Scientist: The target is a carboxypeptidase regulatory-like domain-containing protein from Pirellulales: MHWRQPLRAKLALFAALACAGCGPPEGLQKVVVDGVVTLDGAPIPNGEIRFLPIEGTEGPVSGGPIKDGQYRAESRGGVPVGEHRVEIRAFRAPTGRQTGTAAIEGGPAEQYLPQQYNTKSELTASVSSSSAKQDFSLSSK

The starting design is a 63-residue minibinder: MSEEEREEIQREIEILERMLEELMEFYFGNPDIRESEEGVELYEMIRDQIIGRILYLKMLRDA

Computed backbone of the complex, before any changes:
């Protein structure tokens, strides 16, 4: 297990691997997508949004971080135009007793949104150049 | 906790927040990694550890 190494060294290693996935020729139309994500009216402080192509939409899964209720999915030109299933995750400090190194360094964050917003999500987004802002108001019920 | 210790914790938080942004940019910029089961699992493990550390340090700073 090498996760205790400096994260900078790990980032450099990841950069070396990135060349294997040189992007396809740009016949895909993509749009930078941004928006606001709230839970019960409050901005989600730390999260992740994913756009998964559906209904014949071509292209890869896309997305980005959510910070202080805001996100901007812009990597590799953004989100493919078309229909997407949307998965949203939010993270908090672990709620159980921590032992070992986690007690003195912090344990891994816990995802706390209901499954209906991620693994079992039925959220969708229709992405186009005229619909690049996508807001989500979620409920904890 | 001294003001110097609190400032040092804050600097570490800022470094981790930049690392998290870079990790996610790398992940979402690389389709081959996102389509690999091992790549997704490694990304999620590292993401959760970085966020967990940030949240822990914020708790210490604010205590």
């Amino acid at each position: 297990m090498h996760w205790r190494q400096p994260l900078r060294a790990k980032l450099a290693l990841f950069a070396a691997l990135a060349c294997a996935g040189c992007g396809p020729p740009e016949g895909l139309q993509k749009v930078v997508v941004d928006g606001v994500v709230t839970l019960d009216g409050a901005p989600i402080p730390n999260g992740e949004i994913r756009f998964l192509p559906i209904e014949g939409t071509e292209g890869p899964v896309s997305g980005g971080p959510i910070k202080d209720g805001q996100y901007r999915a812009e990597s590799r030109g953004g989100v493919p135009v078309g229909e997407h299933r949307v998965e949203i995750r939010a993270f908090r400090a672990p709620t159980g007793r921590q032992t070992g190194t986690a007690a003195i360094e912090g344990g891994p964050a816990e995802q706390y949104l209901p499954q209906q917003y991620n693994t079992k999500s039925e959220l969708t987004a229709s992405v186009s150049s005229s619909s690049a802002k996508q807001d989500f108001s979620l409920s904890s019920k | 906790m001294s003001e110097e210790e609190r400032e040092e914790i804050q600097r570490e938080i800022e470094i981790l927040e930049r690392m998290l942004e870079e990790l996610m940019e790398f992940y979402f910029g690389n389709p081959d990694i996102r389509e690999s089961e091992e790549g997704v699992e490694l990304y999620e493990m590292i993401r959760d550890q970085i966020i967990g550390r940030i949240l822990y340090l914020k708790m210490l700073r604010d205590a």

How does it sit?

Colleague: Binder F28 lies across the target's strands, while binder E44 and R47 form salt bridges with target R50 and E48, respectively. The binder's third helix also runs along target residues 104–109. All structures and binding outcomes here come from computation, not measurement.

Scientist: Binder L42, in helix 3, has no lasting target contact. Rate L42→Y as positive, negative or null for predicted affinity.

Colleague: Null, most likely. Tyrosine finds no partner either, so the start remains the reference, our best design so far.

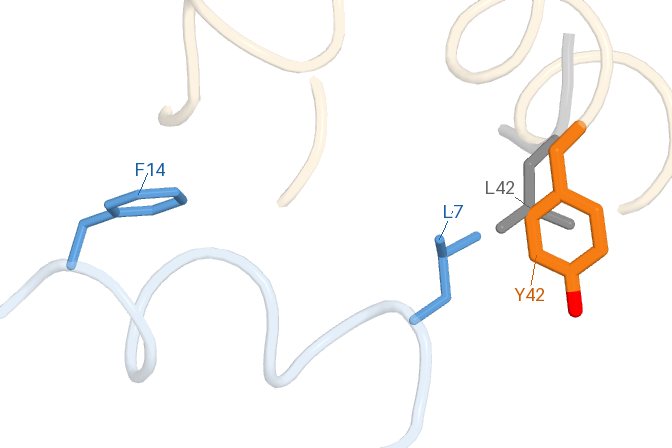
L42→Y with target L7 and F14, showing the old side chain in gray, the new in orange and target residues in blue. Here and below, any dashes link polar atoms that lie close in one sampled model; the discussion ignores those that don't recur across predictions.

Scientist: Binder D32, in helix 2, also lacks a steady partner. Any binding penalty from D32→E?

Colleague: None predicted, and no bonus either. The longer acid still doesn't engage the target.

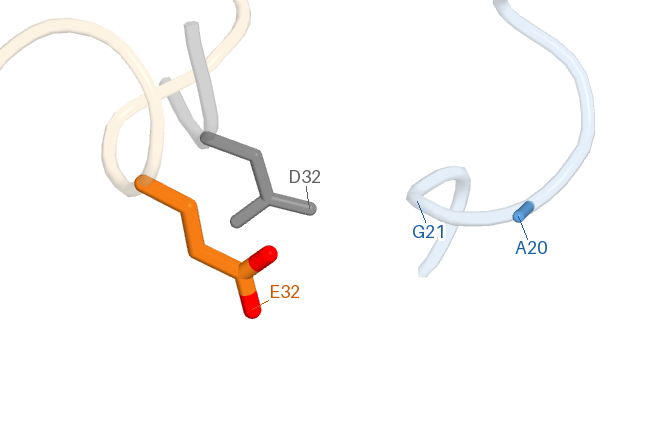
D32→E with target A20 and G21.

Scientist: In helix 1, binder M24 rests against target P65. Verdict on M24→Y?

Colleague: Beneficial, as modelled, and it becomes the reference. Tyrosine keeps that contact, and its flat ring probably suits proline better than a flexible chain does.

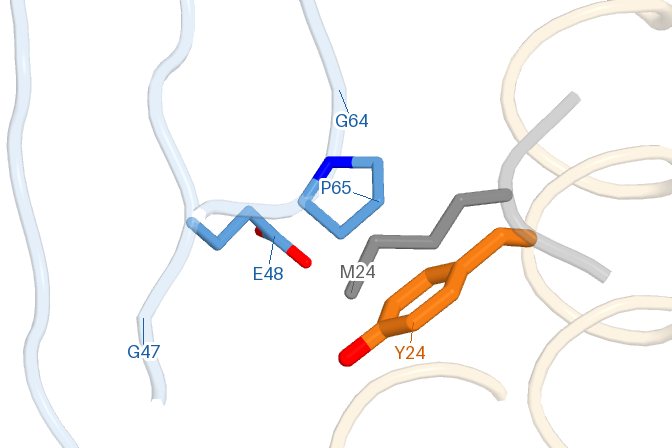
M24→Y with target E48, G64 and P65.

Scientist: Binder Y43, in helix 3, leans on target E48 and hydrogen-bonds to it. True or false: Y43→H would outperform the reference.

Colleague: False, they should tie, so Y43 stays. Histidine keeps the hydrogen bond. Binder Y24 gains contact with target E48 while binder positions 28 and 43 stop packing there, perhaps an even trade.

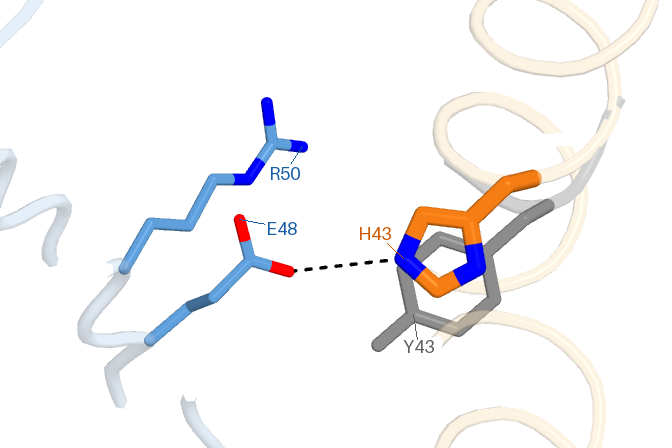
Y43→H with target E48 and R50.

Scientist: Further along, binder Q49 grazes target P108, and binder Y56 covers target I104, E105 and G106, bonding to the I104 backbone. How does Y43→H/Q49→M/Y56→H rate?

Colleague: Null, by prediction. Both histidines preserve the hydrogen bonds, and methionine only brushes target P108, so the new residues seem to do much the same jobs.

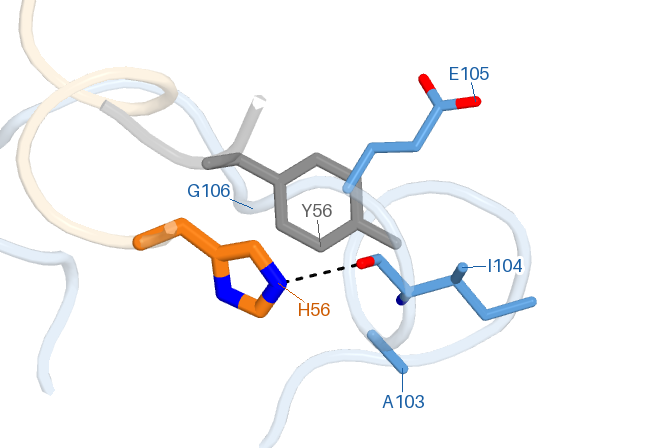
Y56→H with target I104, E105 and G106.

Scientist: Does Q49→R, at that glancing contact with target P108, cost any binding?

Colleague: No cost is expected, and no gain. Arginine lies more fully against the proline, apparently to little effect.

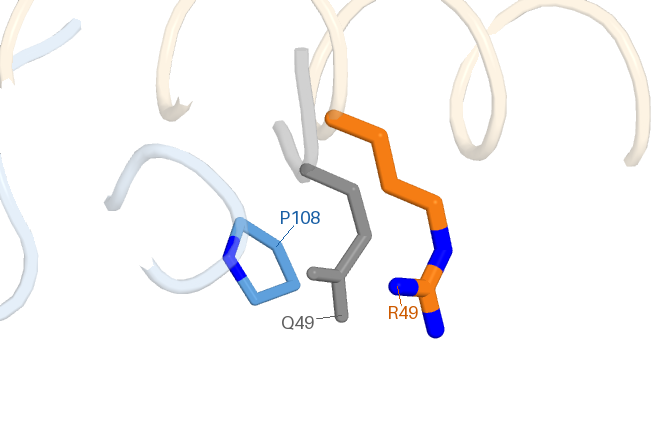
Q49→R with target P108.

Scientist: In helix 1, binder Y24 meets target P65, binder Y27 skims target R50, and binder G29 makes a backbone hydrogen bond to target R76. Verdict on Y24→F/Y27→F/G29→S?

Colleague: Predicted beneficial, and all three enter the reference. F24 stays on the proline, F27 settles against target R50, and S29 adds packing on target R76 while keeping the bond. A closer fit may explain it, but no single edit can be credited.

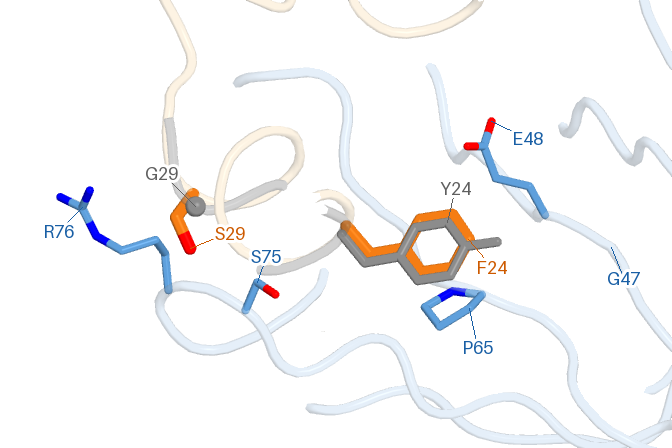
Y24→F/G29→S with target E48, P65, S75 and R76.

Scientist: Binder Y56 still covers target I104 through G106. True or false: Y56→K would bind better than the reference.

Colleague: False, a tie is predicted. Lysine gives up target I104 but bonds to the target A103 backbone, which may compensate.

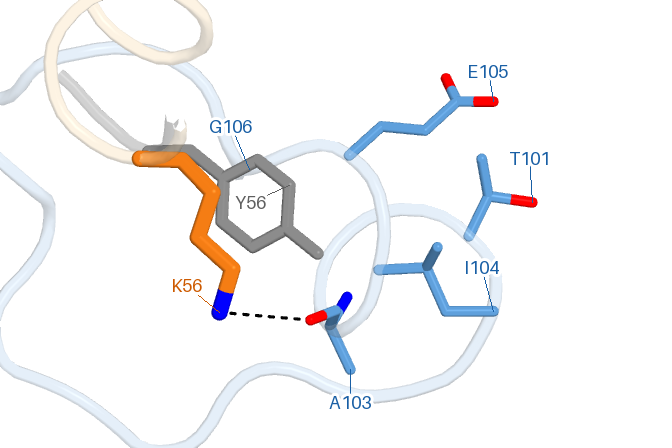
Y56→K with target A103, I104, E105 and G106.

Scientist: Binder E44, in helix 3, pairs with target R50. Is E44→K positive, negative or null for affinity?

Colleague: Strongly negative, by prediction. The salt bridge disappears, lysine finds no stable partner, and the binder shifts. A positive charge facing arginine probably turns attraction into repulsion.

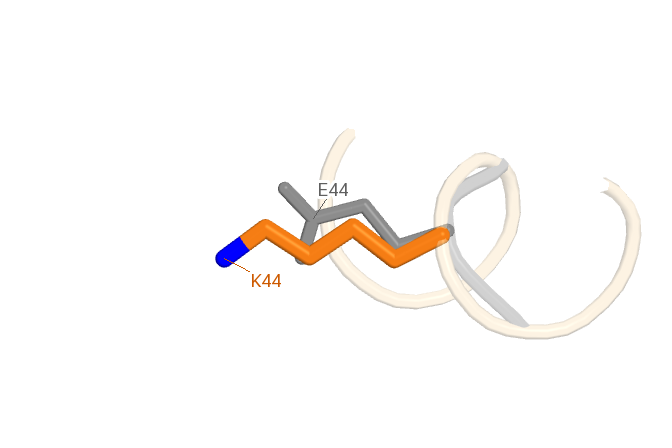
E44→K, with the old binder laid onto the new pose.

Scientist: Binder G52, in the same helix, lightly touches the target loop from G106 to A109. Any penalty from G52→Q?

Colleague: Yes, a large predicted one. The binder can no longer be placed with confidence, so its new contacts are unknown. Glycine probably leaves room for the loop that glutamine would take up.

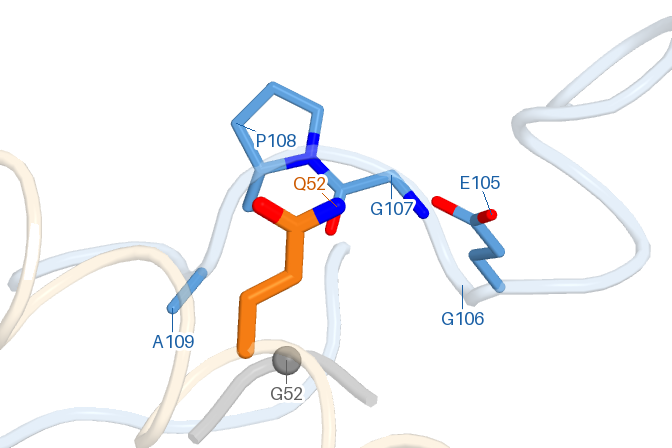
G52→Q with target residues E105 through A109.

Scientist: Binder R34 touches target V61 and bonds to its backbone. Binder R47 meets target E48 and F91, and binder D48 shares a backbone hydrogen bond with target A109. Verdict on R34→Y/R47→W/D48→W?

Colleague: Very detrimental, as computed. Tyrosine rests on target P60 and V61, and both tryptophans reach target F91, but the pose moves. Binder R34's hydrogen bond and R47's salt bridge are gone. Bulk seems a poor substitute, though this step can't apportion blame.

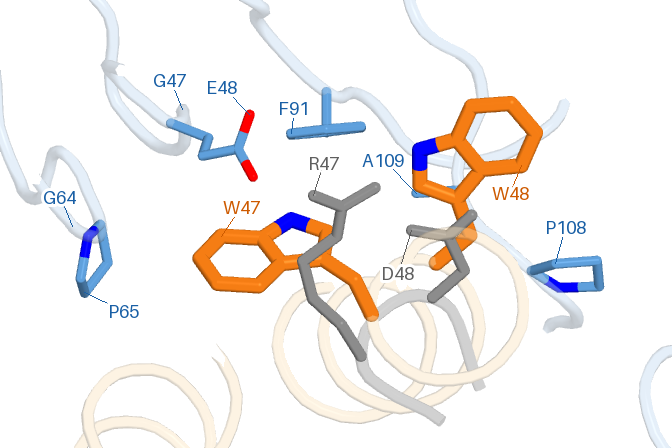
R47→W/D48→W with target E48, P65, F91 and A109.

Scientist: Binder R47 pairs with target E48 but sits near positively charged target R50. True or false: R47→Y alone would beat the reference.

Colleague: False, it is expected to underperform. Tyrosine contacts target E48 and F91, but the pose shifts and binder F24 and F27 leave their partners. The salt bridge is probably worth the nearby repulsion.

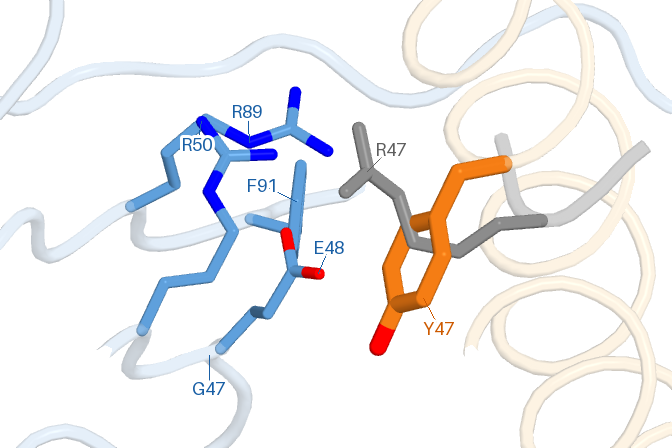
R47→Y with target E48, R50, R89 and F91.

Scientist: Binder R34 holds target V61, binder D48 holds target A109, and binder Y56 covers target I104 through G106. How would you rate R34→K/D48→L/Y56→F?

Colleague: Most likely very negative for predicted affinity. Lysine lets go of the target, leucine nestles against target F91 and A109, and phenylalanine keeps tyrosine's contacts. The helix 1 rings also rearrange. The lost hydrogen bond at binder position 34 may contribute, but this step doesn't isolate it.

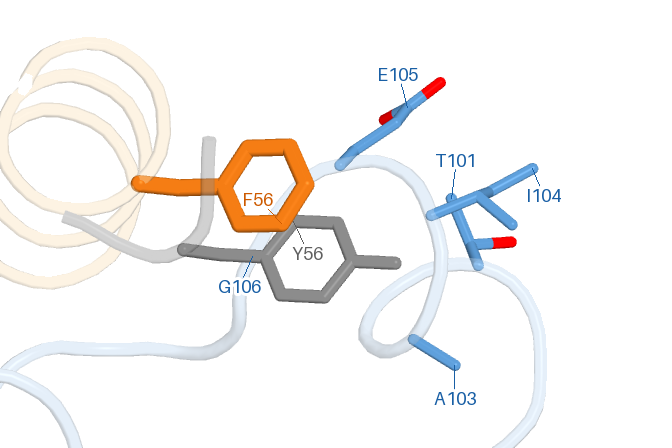
Y56→F with target I104, E105 and G106.

Scientist: Binder Y43 still touches and hydrogen-bonds to target E48. Any penalty from Y43→H on the present reference?

Colleague: None; it's a predicted bonus, and this becomes the reference. Histidine keeps the bond, binder F24 now reaches target E48 without binder F28 leaving it, and binder R34 gains target P60. The same edit tied earlier, so the smaller ring's value seems to depend on the helix 1 edits made since.

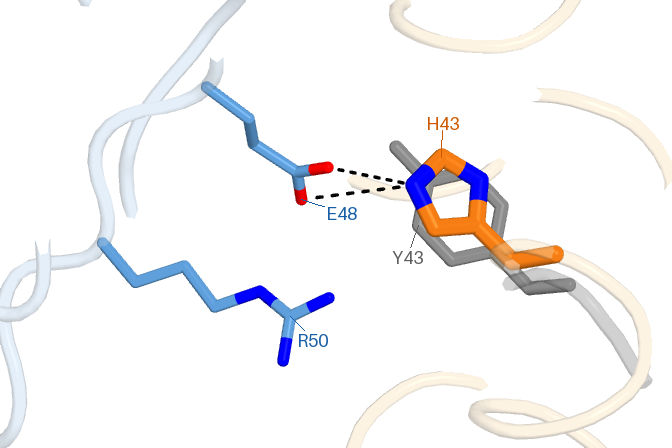
Y43→H with target E48 and R50.

Scientist: Binder D48 bonds to target A109 through the backbone. Verdict on D48→L by itself?

Colleague: Highly detrimental, as modelled. The bond survives and leucine lies against target F91 and A109, yet the binder moves, and its F24 and F28 lose some contacts. The new hydrophobic packing may pull it out of position.

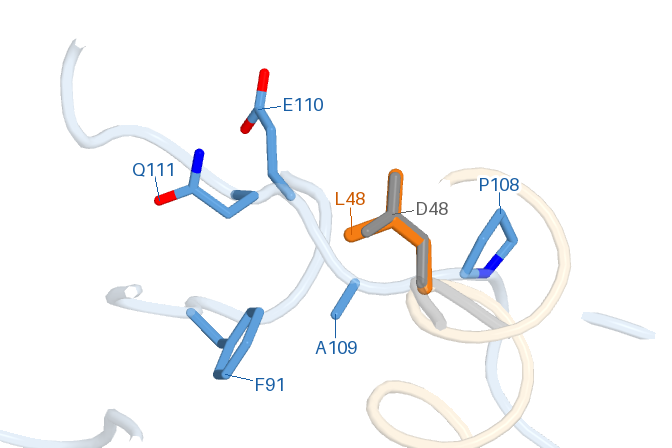
D48→L with target F91, P108 and A109, the old binder laid onto the new pose.

Scientist: Binder E25, in helix 1, now hydrogen-bonds to target S75. True or false: E25→L would outperform the reference.

Colleague: False, it is predicted to fall far short. Leucine touches target R76 but can't make that bond, and binder R34 and H43 lose their hydrogen bonds too. The glutamate may steady this edge of the interface.

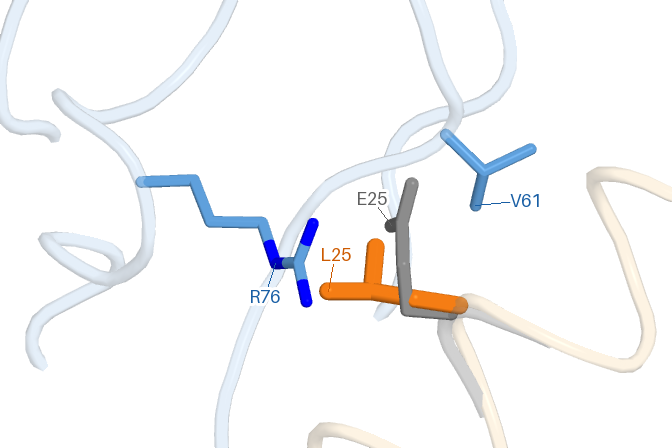
E25→L with target V61 and R76.

Scientist: Which design comes out best overall?

Colleague: The one carrying M24→F/Y27→F/G29→S/Y43→H. It has a confidently modelled interface and is predicted to bind far better than the start: MSEEEREEIQREIEILERMLEELFEFFFSNPDIRESEEGVELHEMIRDQIIGRILYLKMLRDA

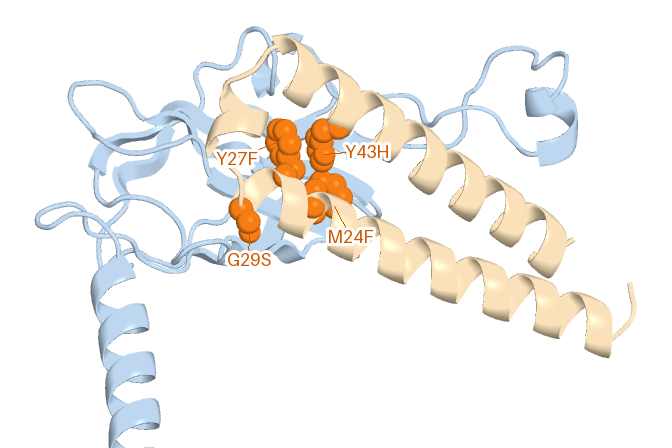
The final complex, with the target pale blue, the binder pale orange and side chains that differ from the start as orange spheres.

Scientist: So what does this target want from a binder?

Colleague: The predictions favor aromatic rings at binder positions 24, 27 and 28, over target P65, R50 and the surrounding strands. Beside those phenylalanines, they prefer histidine at 43, bonding to target E48. They also favor matched polar partners: binder E44 with target R50, binder R47 with target E48, and binder E25 with target S75. Binder R34 may matter too, though it is only ever edited alongside other residues.

Along target residues 104–109, they favor keeping binder D48 and the tiny G52. Binder I51, R53 and L55 make contacts but are untested, while positions 32, 42, 49 and 56 tolerate the replacements tried. Avoid reversing the charge at 44, crowding 52, or trading the charged residues at 25, 47 and 48 for hydrophobic bulk, even when it adds contacts.